Reshaping a minibinder against an Xre/MbcA/ParS-like antitoxin

The starting design is a helical minibinder of 82 residues that lays its second and third helices against a mostly helical face of its target, an antitoxin Xre/MbcA/ParS-like toxin-binding domain-containing protein from Gammaproteobacteria.

Target sequence: MSDDKQQQALTDITRAVMNLLENWKLDNSTMHEILAMPKEVRPRNFAHFRAGKAVFPNDPNVLRRSQYLLRIADALRTAYPMNPKMSGRWIHQPQRRFGGRTPISMILDQGETGLVTVLSELDCTFAWDCTGSRAVSAAK

Starting design: SSPEEELERLFDELIEAAKRGDRRAMRRTIRRIERFIARNYGEEASLFFWLFAYNVMEDLRRGRYERFRDEFRSFFDMLRDQ

Here is the predicted structure of the unmutated complex.
């Protein structure tokens, strides 16, 4: 991929992911942790990402976290079409399948594994892709 | 059939699921599309597919099916140029 195409991709990723994280009403410190941002990125840098004045680093962990976040956002929008308020509420609500923990706390505690688990539970909870095994085992 | 033809069939399937309000079929078909893209165009293309989906699925949800088809074709042209 050319440098110009890579820079445009980072711009588009940053815009989309900042939009979805804002919909979830997360503070900058939480966003930083969820994205596995390198230490050089400070929580205050998120104002620049939000304003379109900077892009996410080209970091494999940040991009992989971004991909899972985009997948979760798509699943929530399919579950709650035309209702972003309900999708934002779900990510903060205690879930019985998580032992009373919230999807956000799962993601903060378990990182990428937490993202995979949340995505699998969305697919299983809404009966979109239950393959006959528990969503917890699919997340492994 | 060609990868283009199979991807077109999958996108037609997605549109038909949306027309009948079948969210389960929509989600299943989106995942099949992503897996097909990853297999045929690589894992980087999967990220771009989810970025595409985040940006354009609203057109599908609002019933703007021809606009959605145009957006898909633009995305697919970008994949082939890789």
């Amino acid at each position: 991929m050319s440098d110009d195409k890579q820079q445009q991709a980072l711009t588009d990723i940053t815009r989309a992911v900042m939009n979805l994280l804002e919909n979830w009403k997360l503070d900058n410190s939480t966003m930083h942790e969820i994205l596995a941002m390198p230490k050089e990125v400070r929580p205050r840098n998120f104002a620049h990402f939000r304003a379109g004045k900077a892009v996410f680093p080209n970091d494999p962990n940040v991009l992989r976290r971004s991909q899972y976040l985009l997948r979760i956002a798509d699943a929530l929008r399919t579950a709650y079409p035309m209702n972003p308020k309900m999708s934002g509420r779900w990510i903060h609500q205690p879930q019985r399948r998580f032992g009373g923990r919230t999807p956000i706390s799962m993601i903060l505690d378990q990182g990428e594994t937490g993202l995979v688990t949340v995505l699998s539970e969305l697919d299983c909870t809404f009966a979109w892709d239950c393959t006959g095994s528990r969503a917890v085992s699919a997340a492994k | 059939s060609s990868p283009e033809e199979e991807l077109e069939r999958l996108f037609d399937e997605l549109i038909e699921a949306a027309k009948r309000g079948d969210r389960r079929a929509m989600r299943r078909t989106i995942r099949r599309i992503e897996r097909f893209i990853a297999r045929n165009y690589g894992e980087e293309a999967s990220l771009f597919f989810w970025l595409f989906a985040y940006n354009v699925m609203e057109d599908l949800r609002r019933g703007r099916y021809e606009r959605f088809r145009d957006e898909f074709r633009s995305f697919f042209d970008m994949l082939r140029d890789q």

On binder helix 2, Arg27 and Arg31 form salt bridges with target aspartates, while Arg23 and Arg24 hydrogen-bond to the target's backbone. Binder helix 3 presents Leu47, Phe48, Trp50, Leu51 and Tyr54 to the target's helices, followed by Arg61 and Arg62 near target Arg77 and Met82. All structures and outcomes here are computed predictions, with no affinity measurements behind them. Each trial makes substitutions in the running best, initially the starting design, and is compared with it.

What happens with S46A, M78F and D81S? Binder Ser46 and Asp81 only graze target Gln67 and Lys5, respectively, and binder Met78 has no steady partner on the target. Predicted affinity is much lower, and the binder cannot be placed with confidence. Such slight contacts do not explain the loss.

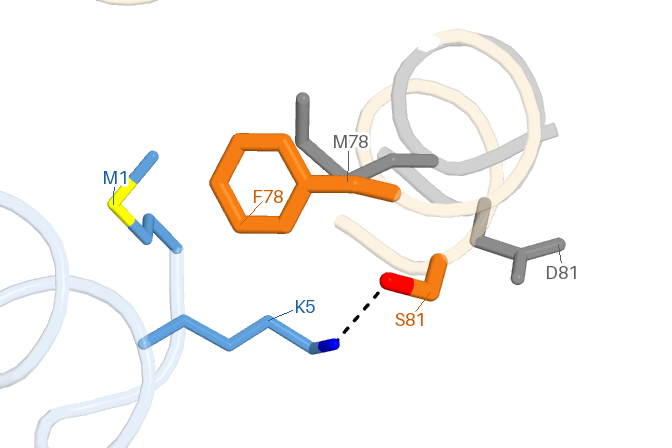
M78F and D81S near target Met1 and Lys5, with old side chains gray, new ones orange and target residues blue. Each close-up shows one of several predicted models, with close polar atoms joined by dashes; a bond that most other predictions lack is treated as absent in the text.

How do E43K, L47Q and A53M fare? On binder helix 3, Leu47 rests against target Ile13 and Gln67, while Glu43 and Ala53 brush target Gln67 and Asp74, respectively. The set is predicted to be strongly deleterious, and no reliable pose emerges. A polar glutamine may suit the nonpolar target Ile13 poorly, though any of the three substitutions could contribute.

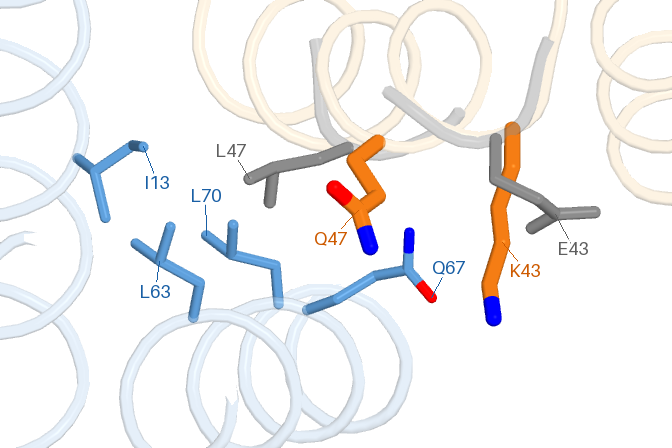
L47Q and E43K, overlaid on the earlier pose, with target Ile13, Leu63, Gln67 and Leu70.

What follows from R31Y, W50D and Y54A? Binder Arg31 pairs with target Asp123 and Asp129, and binder Trp50 lies across target Gln67, Arg71 and Asp74. Binder Tyr54 nestles among target Ala16, Asn19, Leu20, Leu70, Ala73 and Arg77. Predicted affinity is far lower, with no dependable model of the complex. Removing two large rings and a charge partner plausibly strips away both packing and attraction, but the effects cannot be separated.

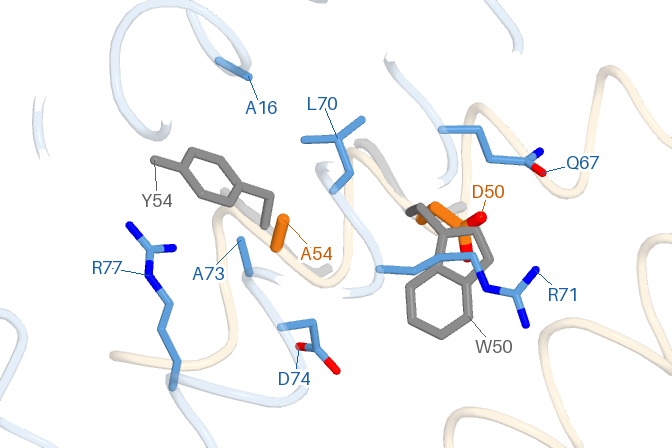
Y54A and W50D, overlaid on the earlier pose, with target residues including Ala16, Leu70, Arg71 and Asp74.

What does R23Y do alone? Binder Arg23, on helix 2, leans on target Thr78 and Pro81 and hydrogen-bonds to the backbone of target Ala79. The substitution is predicted to be highly deleterious, leaving the binder's position uncertain. In this version of the design, the interface may depend on the arginine's reach or its hydrogen bond.

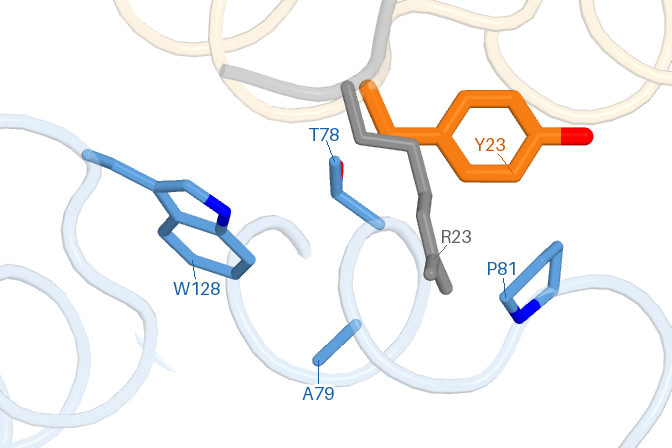
R23Y, overlaid on the earlier pose, with target Thr78, Ala79, Pro81 and Trp128.

How does the design respond to F48S? The ring of binder Phe48, on helix 3, covers target Met1 and Ala9. Predicted affinity is much lower, and no convincing bound arrangement is found. Serine is small and polar, so it probably cannot replace the ring's hydrophobic contact with the target's amino-terminal end.

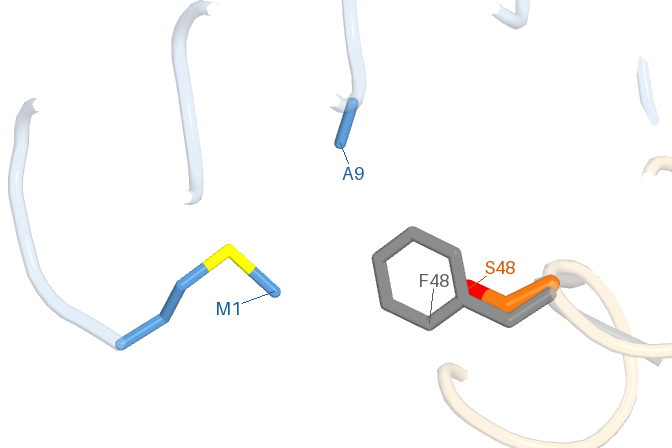
F48S, overlaid on the earlier pose, with target Met1 and Ala9.

What comes of combining R23Y, R24L and R27V on helix 2? Binder Arg23 meets target Thr78, Ala79 and Pro81, binder Arg24 meets target Ala127 and Trp128, and binder Arg27 bridges target Asp74 and Asp123. Together they are predicted to be strongly deleterious, and the pose is unresolved. Losing positive charge beside the aspartates may hurt, although R23Y alone already produces a large loss in this design.

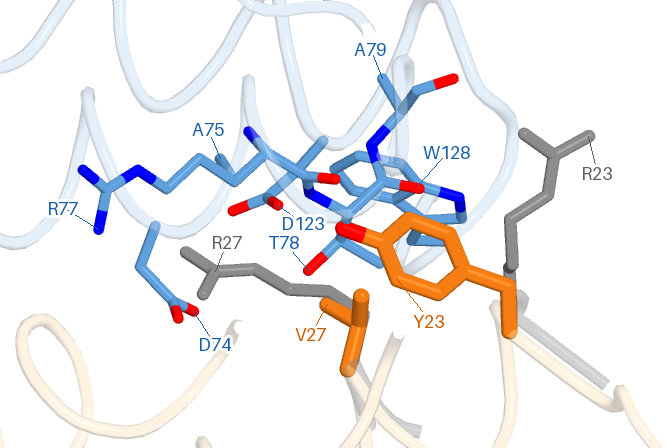
R27V and R23Y, overlaid on the earlier pose, with target residues including Asp74, Thr78 and Asp123.

Where do R24M, F48R and M57K lead? Binder Arg24 hydrogen-bonds to the backbone of target Ala127, binder Phe48 covers target Met1 and Ala9, and binder Met57 skims target Asp74. The result is a far lower predicted affinity. The binder shifts, its Met24 and Lys57 find no steady partners, and its Arg48 only grazes target Met1 and Pro60. A new salt bridge from binder Glu34 to target Arg71 evidently does not compensate. As with F48S, losing the hydrophobic ring is a plausible contributor.

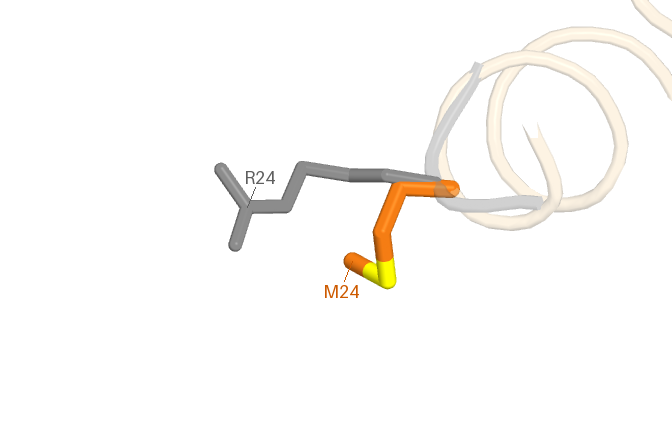
R24M, with the old binder overlaid on the new pose and no target residue near enough to draw.

What is the effect of E43V? Binder Glu43, early in helix 3, makes only glancing contact with target Gln67. Predicted affinity is much lower, without a trustworthy pose. The contacts offer no explanation, though valine's weaker tendency to form helices might unsettle this segment.

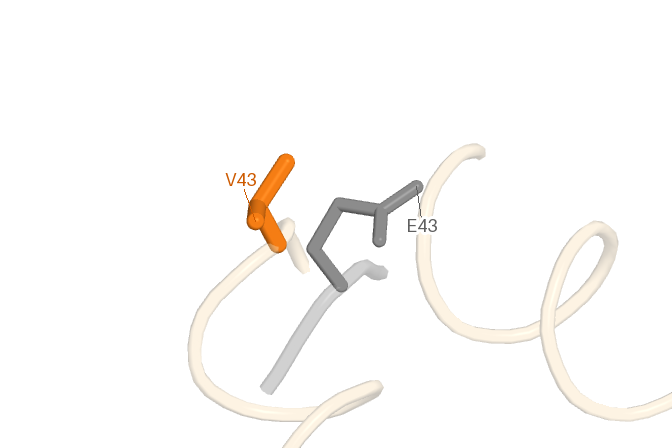
E43V, with no target residue near enough to draw.

And what of N55M? Binder Asn55 lies on helix 3 and makes no lasting contact with the target. This substitution is predicted to be severely deleterious, and the binder has no well-defined placement. No lost contact accounts for it, so a position without an obvious partner is not necessarily free to change.

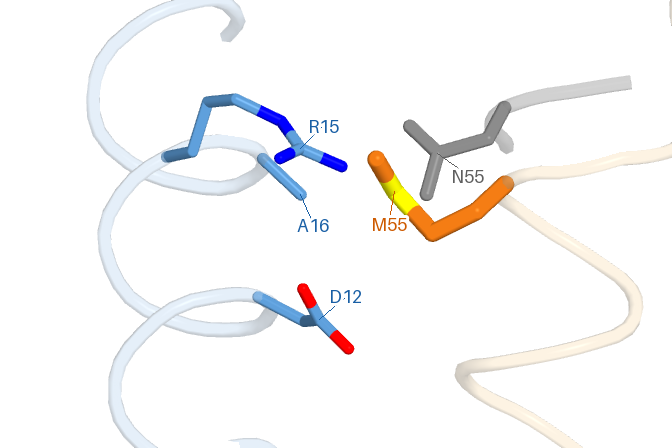
N55M with target Asp12, Arg15 and Ala16.

What does the charge reversal R61D bring? Binder Arg61, late in helix 3, forms a salt bridge with target Asp74 but also lies against the positively charged target Arg77. Predicted affinity is much higher, and R61D enters the running best. Binder Asp61 now forms a salt bridge with target Arg77 and touches target Pro81 and Met82, while binder Met57 settles against the same arginine. Turning repulsion into attraction probably outweighs the loss of the old salt bridge and of the hydrogen bonds from binder Tyr54 to target Arg77 and binder Arg23 to target Ala79.

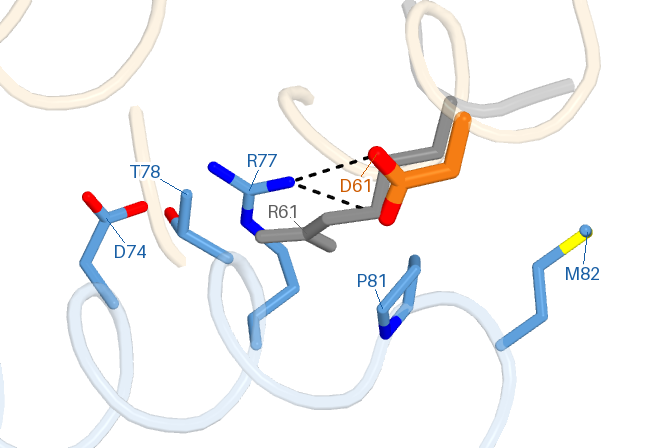
R61D with target Asp74, Arg77, Thr78, Pro81 and Met82.

How does M57S affect this design? Binder Met57 now rests on target Arg77, about a helical turn from binder Asp61. The change is predicted to be strongly deleterious. Serine still touches that arginine, but packing is lost between binder Arg31 and target Asp123 and between binder Arg62 and target Met82. The longer methionine may help seat both binder helices.

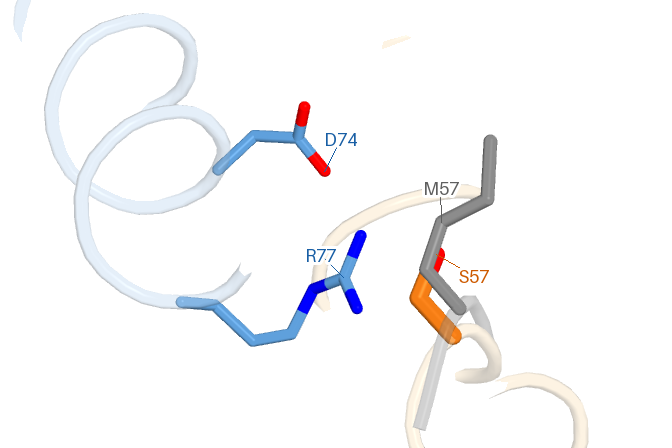
M57S with target Asp74 and Arg77.

What happens when D12N, R23Y and R31N come together? Binder Asp12, on helix 1, has no steady target contact. Binder Arg23 lies on target Thr78 and Pro81, close to the like charge of target Arg77, and binder Arg31 pairs with target Asp123. Predicted affinity is higher, and all three substitutions are carried forward.

In a shifted pose, binder Tyr23 keeps the packing on target Thr78 and Pro81, and binder Asn31 hydrogen-bonds to target Asp123 and touches target Thr125. Binder Arg27 gains a hydrogen bond to the backbone of target Asp74. Tyrosine may be acceptable now because the hydrogen bond to target Ala79 is already gone after R61D, or because of the accompanying substitutions. None of the three can take the credit alone.

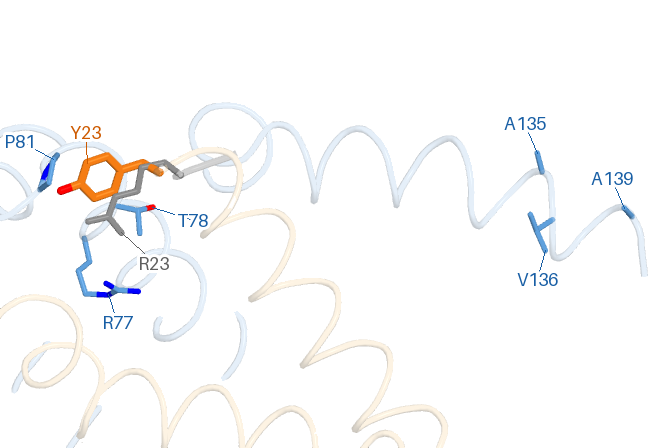
R23Y with target residues including Arg77, Thr78 and Pro81.

How do R24F, W50M and D81E compare with the running best? Binder Arg24 now just brushes target Cys124, binder Trp50 spans target Gln67, Arg71 and Asp74, and the backbone of binder Asp81 hydrogen-bonds to target Lys5. Predicted affinity is far lower. Binder Glu81 gains a salt bridge with that lysine, but binder Phe24 makes little contact and binder Met50 retains only target Arg71. Binder Leu47 and Tyr54 also lose hydrogen bonds. The broad tryptophan ring may support its neighbours, although this trial does not isolate it.

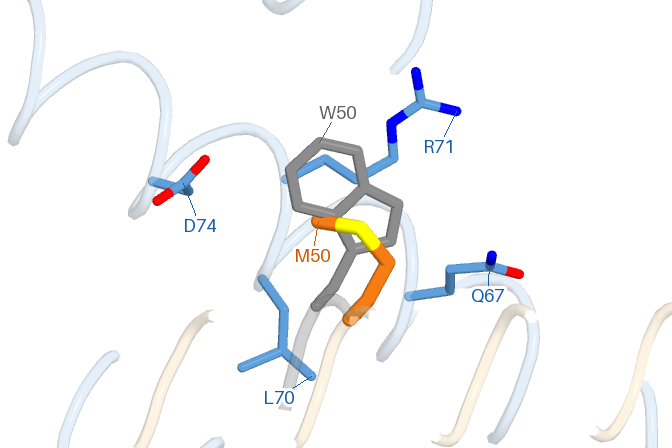
W50M with target Gln67, Leu70, Arg71 and Asp74.

What does Y54R do? Binder Tyr54 sits among target Ala16, Asn19, Leu20, Leu70 and Ala73, hydrogen-bonding to the asparagine and to the backbone of target Leu20. Arginine here is predicted to be highly deleterious, and no credible pose results. This largely nonpolar pocket probably suits a ring with a polar tip better than a flexible, charged chain.

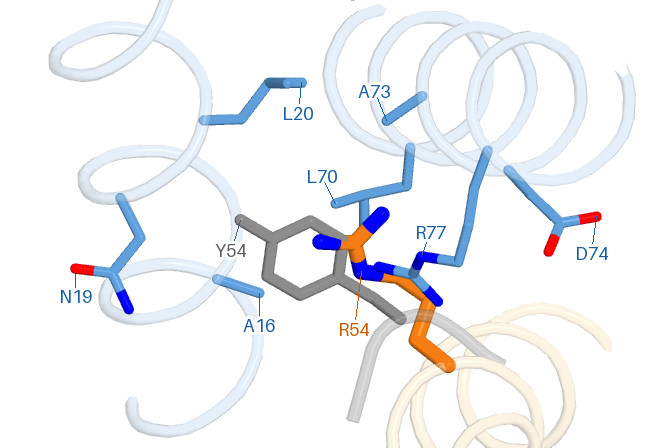
Y54R with target residues including Ala16, Asn19, Leu20, Leu70 and Ala73.

How does E44F fare? Binder Glu44, near the start of helix 3, has no regular partner on the target. The substitution is predicted to be about neutral and is not kept. The new ring only grazes target Leu63, probably burying too little surface to matter.

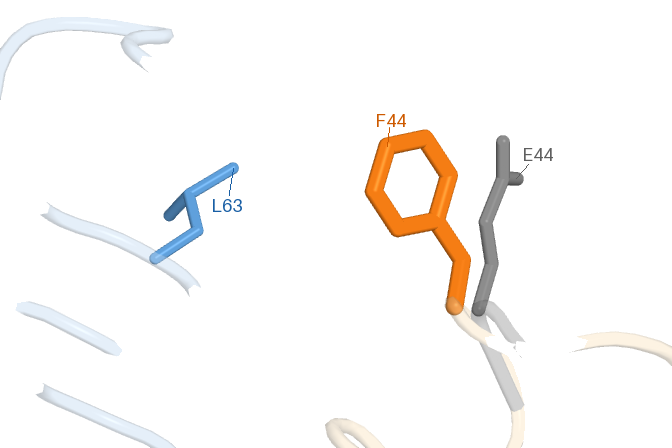
E44F with target Leu63.

What results from Y23N, R24Y and M26Q on helix 2? Binder Tyr23 lies on target Thr78 and Pro81, binder Arg24 skims target Cys124, and binder Met26 lightly touches target Arg77 and Thr78. Predicted affinity is essentially unchanged, so the running best stays. Binder Asn23 hydrogen-bonds to the backbone of target Thr78, binder Gln26 hydrogen-bonds to target Arg77, and binder Tyr24 rests on target Cys124 and Thr125. These gains may be offset by losses, including the hydrogen bonds from binder Arg27 to target Thr78 and binder Asp81 to target Lys5.

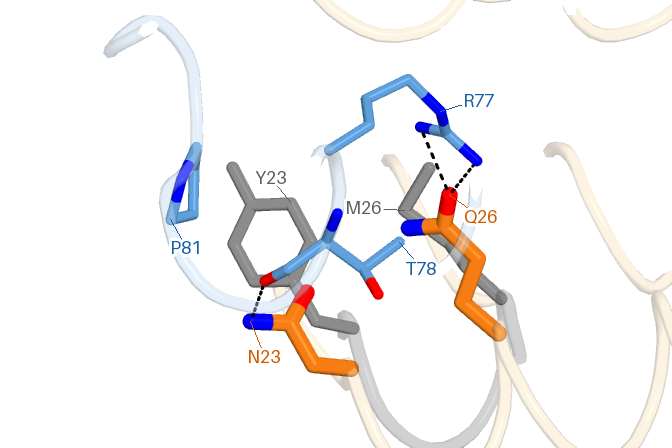
Y23N and M26Q with target Arg77, Thr78 and Pro81.

What about N31Y, Y54L and Q82W? Binder Asn31 engages target Asp123 and Thr125, binder Tyr54 fills the pocket by target Asn19 and Leu20, and the binder's terminal Gln82 scarcely reaches target Met1. The combination is predicted to be strongly deleterious, with no reliable placement. Leucine lacks tyrosine's ring and hydroxyl, a possible cause that fits the other replacements at position 54, though its companions may also contribute.

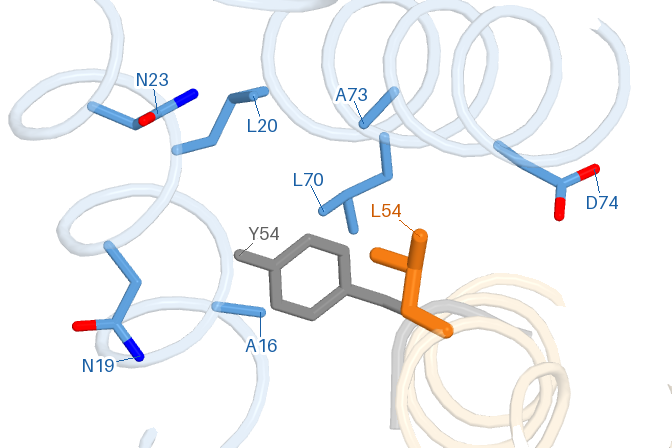
Y54L with target residues including Ala16, Asn19, Leu20, Leu70 and Ala73.

The best design overall carries D12N, R23Y, R31N and R61D. Its predicted affinity is much higher than that of the starting design, and its interface is modelled with confidence.

Final design: SSPEEELERLFNELIEAAKRGDYRAMRRTINRIERFIARNYGEEASLFFWLFAYNVMEDLDRGRYERFRDEFRSFFDMLRDQ

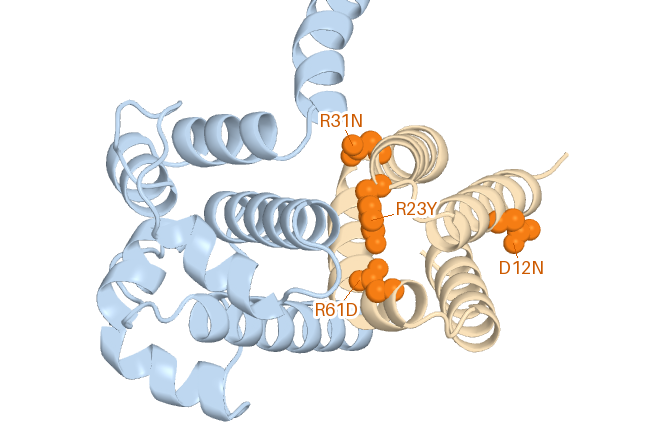
The whole final complex, with the target pale blue, the binder pale orange and side chains that differ from the start as orange spheres.

Against this target, the predictions favor a binder whose helix 3 presents a row of large hydrophobic side chains. Binder Leu47 and Leu51 meet target Ile13, binder Phe48 covers target Met1 and Ala9, and binder Trp50 spans target Gln67, Arg71 and Asp74. Binder Tyr54 supplies both a ring and hydrogen bonds by target Asn19 and Leu20. Around target Arg77, they favor methionine over serine at binder position 57 and a negative charge at 61. Single substitutions give direct support at positions 48, 54, 57 and 61.

On binder helix 2, the favored arrangement keeps a positive Arg27 between target Asp74 and Asp123, a hydrogen-bond donor at position 31, and Arg35 paired with target Asp129. What suits binder position 23 appears to depend on the rest of the design. The predictions argue against small or charged replacements for the interface's aromatic rings on helix 3, against a positive charge at binder position 61, and against assuming that binder residues with little target contact, such as Glu43 and Asn55, can be changed freely.